User: How does this minibinder sit on its target, a HutD-family protein from Sphingomonadaceae?

Target: MSIVRTIRHRDCAEVPWKNGGGTTRGIAAFPPGATIDDFLWRISMARVAADGPFSRFDGIDRVLTVIEGVLELRSADGVTILDSASPPFGFNGEAAIAGRPRGGAAIDLNVMVRRGSYQAKVVRMGAGDIAVPRGTSFLCALAPQRIADATLALWDCAEIAADVTATAEALHIDMTIDR

Starting binder: DEENRYRFRARPADLTSPEARAALARLLERSGNPPFDPDAEELEFYLTVDEYLDFAAKHPGLDAAAIYNDYDQ

In silico complex, binder last:
Amino acid sequence: MSIVRTIRHRDCAEVPWKNGGGTTRGIAAFPPGATIDDFLWRISMARVAADGPFSRFDGIDRVLTVIEGVLELRSADGVTILDSASPPFGFNGEAAIAGRPRGGAAIDLNVMVRRGSYQAKVVRMGAGDIAVPRGTSFLCALAPQRIADATLALWDCAEIAADVTATAEALHIDMTIDR
Amino acid sequence: DEENRYRFRARPADLTSPEARAALARLLERSGNPPFDPDAEELEFYLTVDEYLDFAAKHPGLDAAAIYNDYDQ
């Protein structure tokens, strides 16, 4: 059995940010029932509709991947512009950073891991690429596709326990224990 | 827009160094916020992105756990 579970995008609750500048959908978190304050790892999707600062997450390593639109990231050291062709972007959760969507709202997928407990690797995949789980592993569809015995709509994710071939664009998220 | 301001909060009890307290007090004054009140349970203040990023660049050792904003993710 290659697929542990399927997480449908439509089943993920969309929660508005308090400042009104966007929304977040939690996809998965560990341990089960973990909150934004105590997760060891967390996968989420954000819709960024306005300029604003990112939250600070002490002790967290982040990987942000833009999956729709264009997101400008500003820090004290400069500006990075990410779009749906850009590689996943890693940064420390302590960084003072602000986001600015360009040309309309941007959508990104965030992987956050507690430093010292987990490491994350996020890789863009195309049709025919094989996702090899080394730790806790997810394949998130960037286009509708069938993988093993599961059918994924746009932005559905599957937790995988064995090698799985992507059949369209996807992200492979692999989270390994540091110890 | 560089004129947009965003809400930040801090708890004075969580700012453990006099240098951190003084730096925040100066930021509040320069940014037109209410003066730093060391006896408040929680401060609420508004900064532009540029004010926030400039402060962070100048005070990298500040106890940033004491300064937070309203984003959930």

Advisor: All structures and binding outcomes here come from computation, not experiment. On the binder's first strand, Y6 and F8 rest against target P53. On its second helix, V49, Y52 and L53 cover a patch including target R74, A96 and A98, while D50 forms a salt bridge with that arginine. In the binder's tail, N69 hydrogen-bonds to the backbone of target F54, and Y71 lies against target W17 and G52 to F54. This design is the first incumbent, the best so far, against which a trial is judged.

User: After the A57V swap, does predicted binding go down?

Advisor: No, it stays about level. Valine turns the helix's faint touch on target A76 into proper packing, but binder Y71 loses target G52 and F54, so the changes may cancel. The incumbent stays.

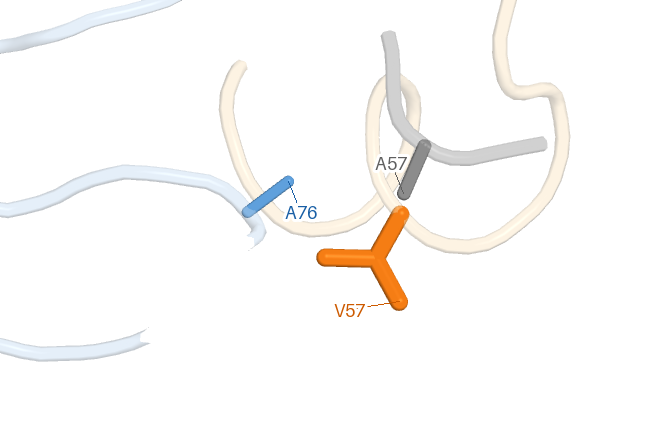
A57V beside target A76, with the old side chain gray, the new one orange and target residues blue. Dashes in these pictures mark polar contacts in a single prediction; some don't hold up in repeat predictions, and the text doesn't count them.

User: Is binding gained or reduced with A65S and N69R?

Advisor: Reduced, in the prediction, so both are dropped. Binder A65 only grazes target R56 and D58, whereas N69 bonds to the target backbone. The variant has no reliable placement. Losing that bond is a plausible cause, but the pair cannot separate the swaps.

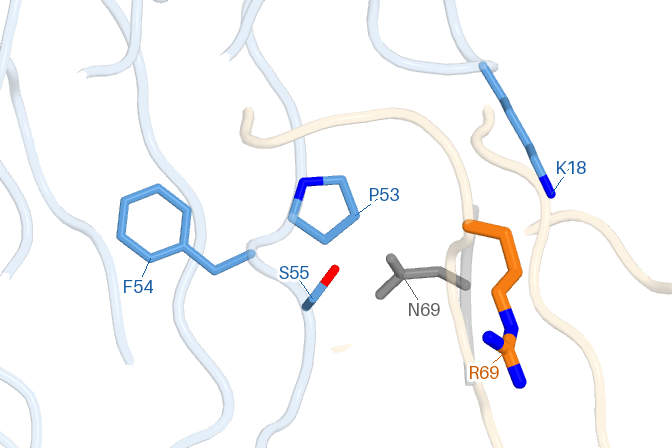
N69R near target K18, P53, F54 and S55, with the variant overlaid on the earlier pose.

User: What verdict would you give A65V with Q73M?

Advisor: Neutral; computed binding is flat. Binder position 65 still only brushes target R56. Q73 skims target T24, S55 and F57, while the greasier methionine settles against target W17 and F54, without evident benefit. Neither swap is kept.

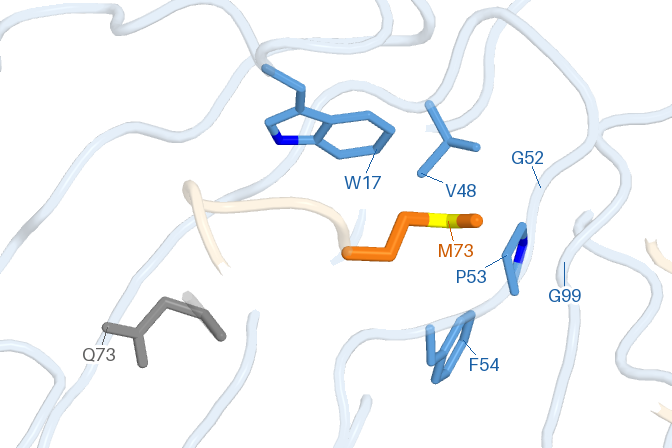
Q73M near target W17, V48, P53 and F54, with the old binder overlaid on the new pose.

User: Does N69Y lower the modelled binding?

Advisor: Yes, it goes down, and the pose becomes uncertain. Asparagine's compact amide reaches the backbone of target F54, and a bulky ring probably cannot do that in the same space. N69 stays.

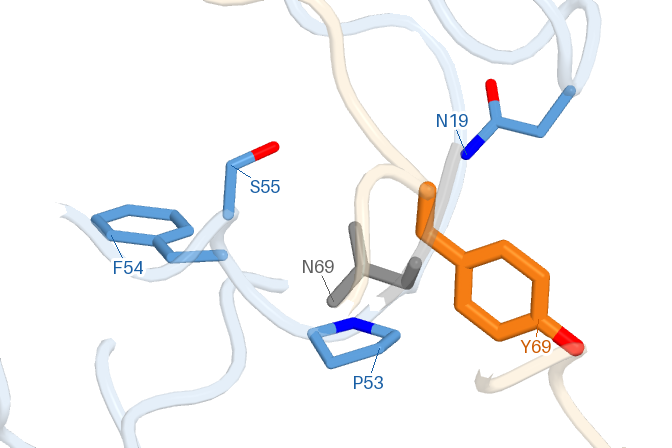
N69Y beside target N19, P53, F54 and S55.

User: Do D72Y and Q73E bring a gain or a reduction?

Advisor: A predicted gain, making this the incumbent. Binder D72 scarcely meets target I36 and S55. Tyrosine instead packs against target W17, G52, P53 and F54, and its backbone bonds to S55. Binder E73 replaces glutamine's light touches with a salt bridge to target R42, hydrogen bonds to S44 and N110, and packing on T24 and M112.

Binder Y71 shifts from target G52 and P53 toward I36 and R42, and binder D70 leaves target K18 for a backbone bond to S55. The whole tail seems better seated, though neither swap can claim the credit alone.

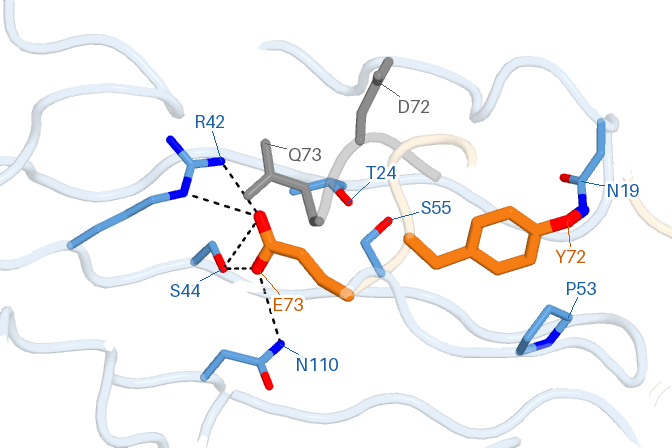
Q73E and D72Y among target T24, R42, S44, P53, S55 and N110.

User: How would you judge A65E with Y72I?

Advisor: Unfavourable; expected binding falls, and the incumbent stands. Binder E65 merely grazes target R56. I72 retains target W17 but loses the G52 to F54 stretch and the S55 bonds, while binder Y71 loses its bond to target R42. Branched isoleucine may disturb the tail's backbone, although A65E could contribute.

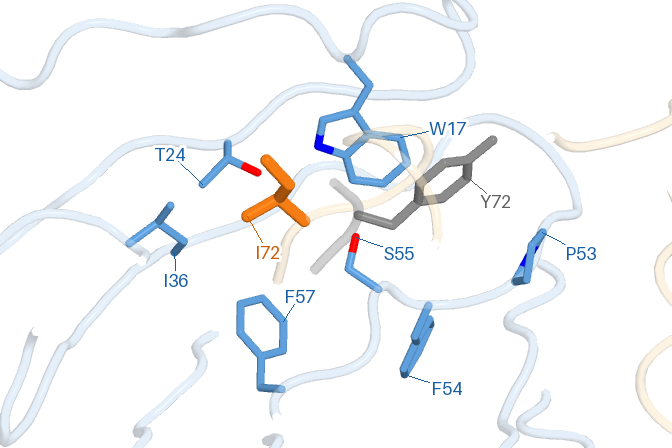
Y72I near target W17, P53, F54 and S55.

User: After E73F, is predicted binding lower?

Advisor: No, it holds roughly level, so E73 stays. Phenylalanine keeps the packing on target T24 but gives up M112, the salt bridge and the hydrogen bonds. Binder Y71 also loses its bond to target R42, while binder N69 gains one to target S55. Glutamate's polar network appears dispensable.

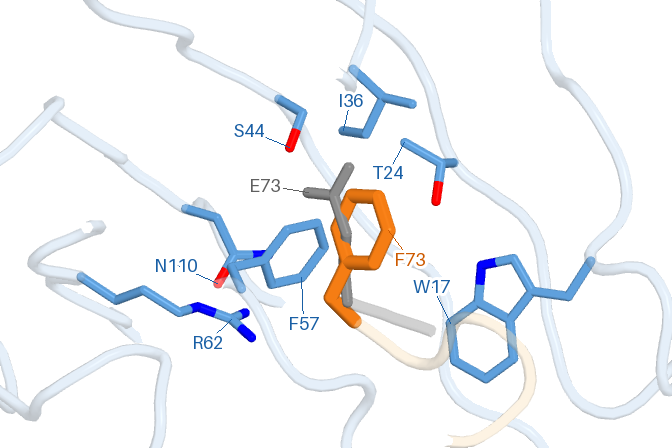
E73F near target T24, S44, R62 and N110.

User: Is binding gained or reduced with N69R alone?

Advisor: Sharply reduced, by the prediction, with no dependable pose, and the swap is discarded. As with tyrosine, a much larger side chain replaces the amide that bonds to target F54's backbone. This suggests that size and bonding geometry matter here.

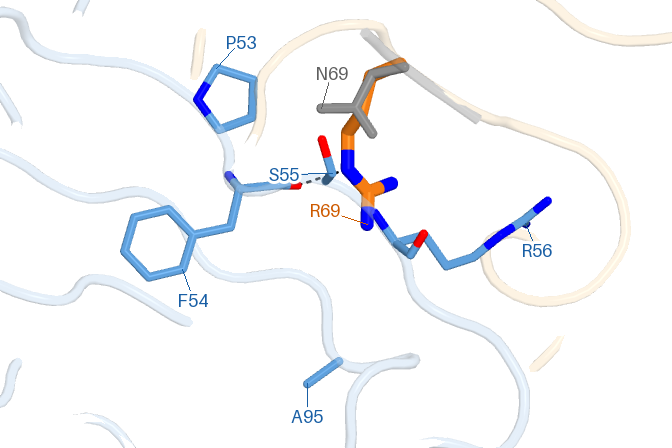
N69R beside target P53, F54, S55 and R56.

User: What is your verdict on V49W with A57G?

Advisor: Strongly unfavourable; computed binding drops a long way, and neither is kept. In the incumbent, binder V49 packs against target R74 and A98, and binder A57 against target A76. The variant cannot be placed with confidence. Tryptophan may crowd the patch, and glycine may loosen the helix while removing a contact; either could be responsible.

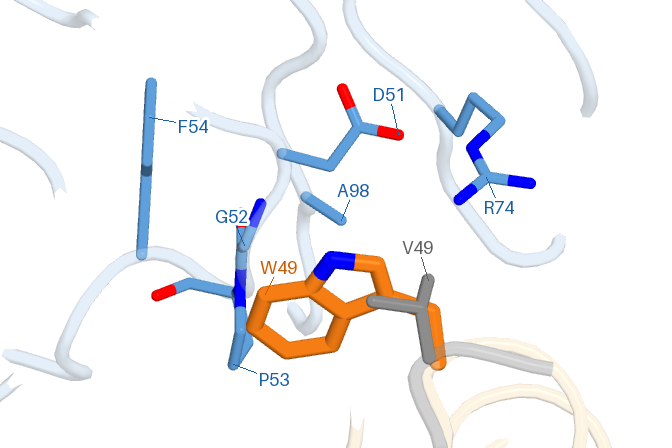
V49W near target P53, R74 and A98, with the variant overlaid on the earlier pose.

User: With Y72N, does modelled binding fall?

Advisor: No, it is about the same, and Y72 remains. Asparagine gives up the ring's packing on target G52 to F54, but keeps W17 and the backbone bonds to S55, and adds a bond to the backbone of P53. Polar contacts can apparently stand in for the ring.

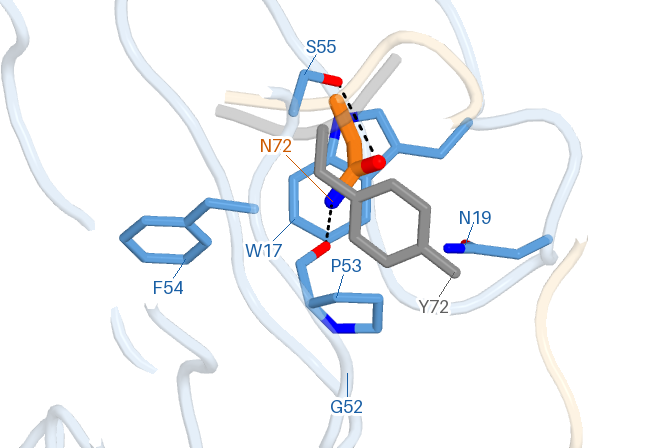
Y72N among target W17, G52, P53, F54 and S55.

User: Does E73N gain binding or reduce it?

Advisor: Neither; the prediction is essentially unchanged, so the incumbent holds. The shorter, neutral residue loses the salt bridge to target R42. It lies against target W17 and F54, bonds through its backbone to S55 and R62, and also bonds to D108 and N110. Binder Y6, Y71 and Y72 give up some contact. The chain's end seems to have alternative, comparable resting places.

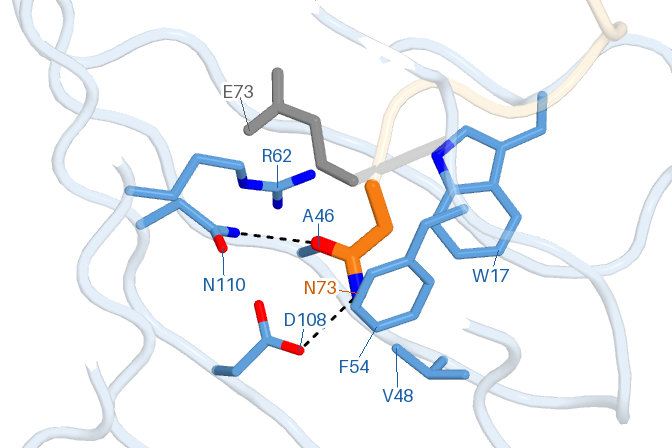
E73N among target W17, F54, R62, D108 and N110.

User: How do you rate F8L with D70E?

Advisor: Very unfavourable; predicted binding falls steeply, no pose is trustworthy, and both are dropped. Leucine removes the flat ring that binder F8 lays on target P53. Glutamate lengthens binder D70, whose backbone bonds to target S55. Aromatic rings suit proline, so the first loss may matter, but the blame cannot be assigned.

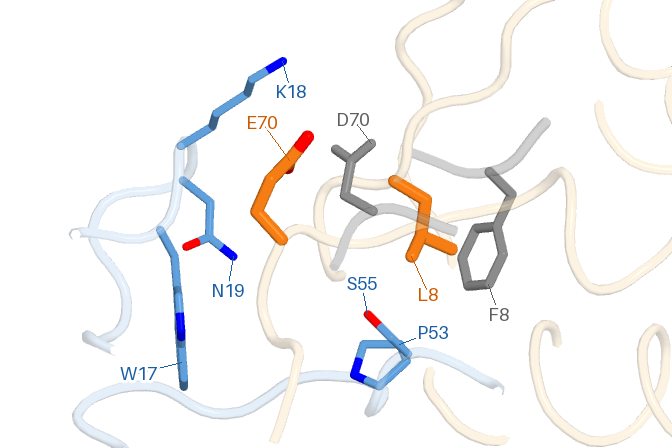
D70E and F8L near target K18, N19, P53 and S55.

User: After D70S and Y72S, does expected binding go down?

Advisor: Yes, it does, so the incumbent stays. Binder S70 loses the backbone bond to target S55. Binder S72 makes much the same contacts as the tolerated asparagine. Binder Y71 loses target I36, R42 and F57, though binder Y68 picks up target R56. That points tentatively to position 70, or to the combination, unsettling the tail.

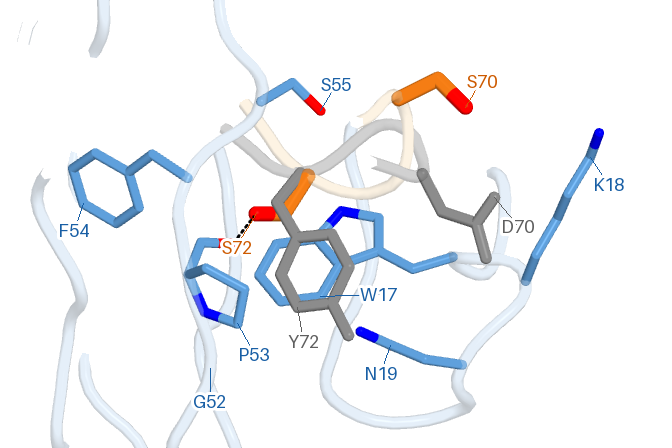
Y72S and D70S near target W17, N19, P53 and S55.

User: Is binding gained or reduced with Y6F and L43I?

Advisor: Gained, as computed, and both pass into the new incumbent. Without its hydroxyl, binder F6 loses the hydrogen bond and packing with target D51 but stays on G52 and P53. Binder position 43, on the second strand, has no lasting target contact before or after. Binder Y72 also loses target G52 and F54. These contacts don't explain the gain, and neither swap is tested alone.

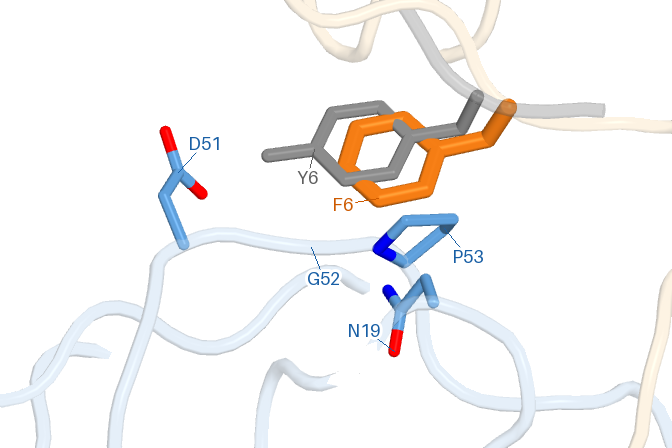
Y6F beside target N19, D51, G52 and P53.

User: What verdict would you give D63P?

Advisor: Strongly favourable; predicted binding rises greatly, and this becomes the incumbent. Binder D63 hardly reaches target R56. With proline, the backbones of binder L62 and P63 both bond to that arginine, and the backbone of binder A64 bonds to target D58. Proline's rigidity probably holds the loop in a shape that presents these groups.

Binder F6 regains target D51, and binder R7 moves away from the like charge of target K18. Binder V49 and A57 lose target G52 and A76 respectively, apparently at little cost.

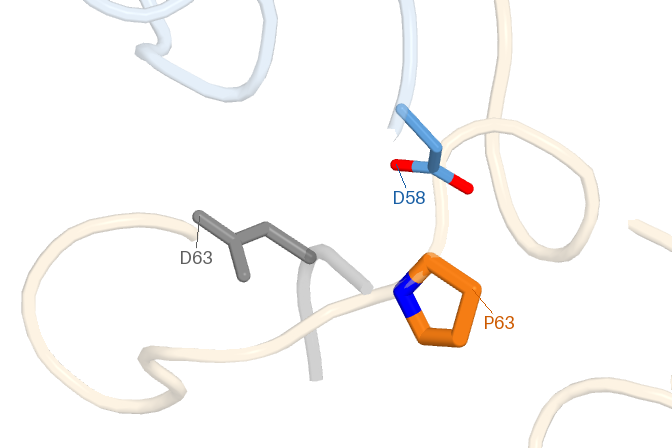
D63P near target D58, with the old binder overlaid on the new pose.

User: Which design is best overall?

Advisor: The one carrying Y6F, L43I, D63P, D72Y and Q73E. Its predicted binding is far better than the start's, and its modelled interface is confident.

Final binder: DEENRFRFRARPADLTSPEARAALARLLERSGNPPFDPDAEEIEFYLTVDEYLDFAAKHPGLPAAAIYNDYYE

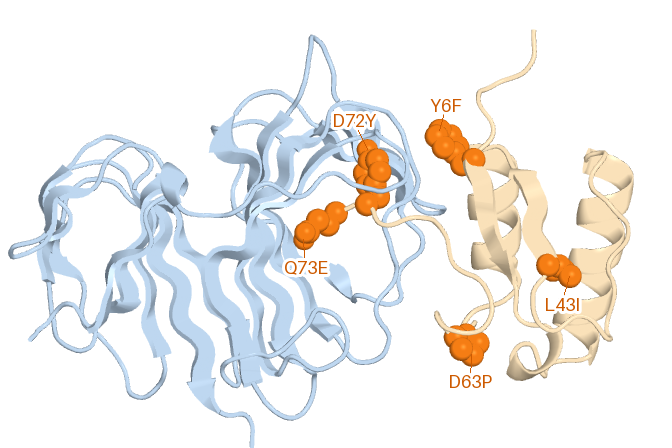
The whole final complex, with the target pale blue, the binder pale orange and side chains that differ from the start as orange spheres.

User: What does this target want from a binder?

Advisor: The predictions favor nonpolar cover around target P53, supplied by binder F6, F8 and Y52. Along the helix, binder V49 and L53 cover target A98 and A96, with acidic D50 facing target R74. They also favor proline at binder 63, in a loop offering backbone bonds to target R56 and D58, the clearest gain from a single swap.

In the tail, they favor compact asparagine at binder 69, which ends up bonding to target P53's backbone, followed by D70 against target N19 and Y71 against target W17, I36 and F57. Binder 72 can be tyrosine or asparagine, both preserving backbone bonds to target S55. Binder 73 is permissive: glutamate reaches target T24, S44 and N110, but phenylalanine and asparagine fare similarly.

The firmest warning is against large residues at binder 69. The pairs V49W with A57G, F8L with D70E, A65E with Y72I, and D70S with Y72S are also disfavored, although their individual swaps remain untested.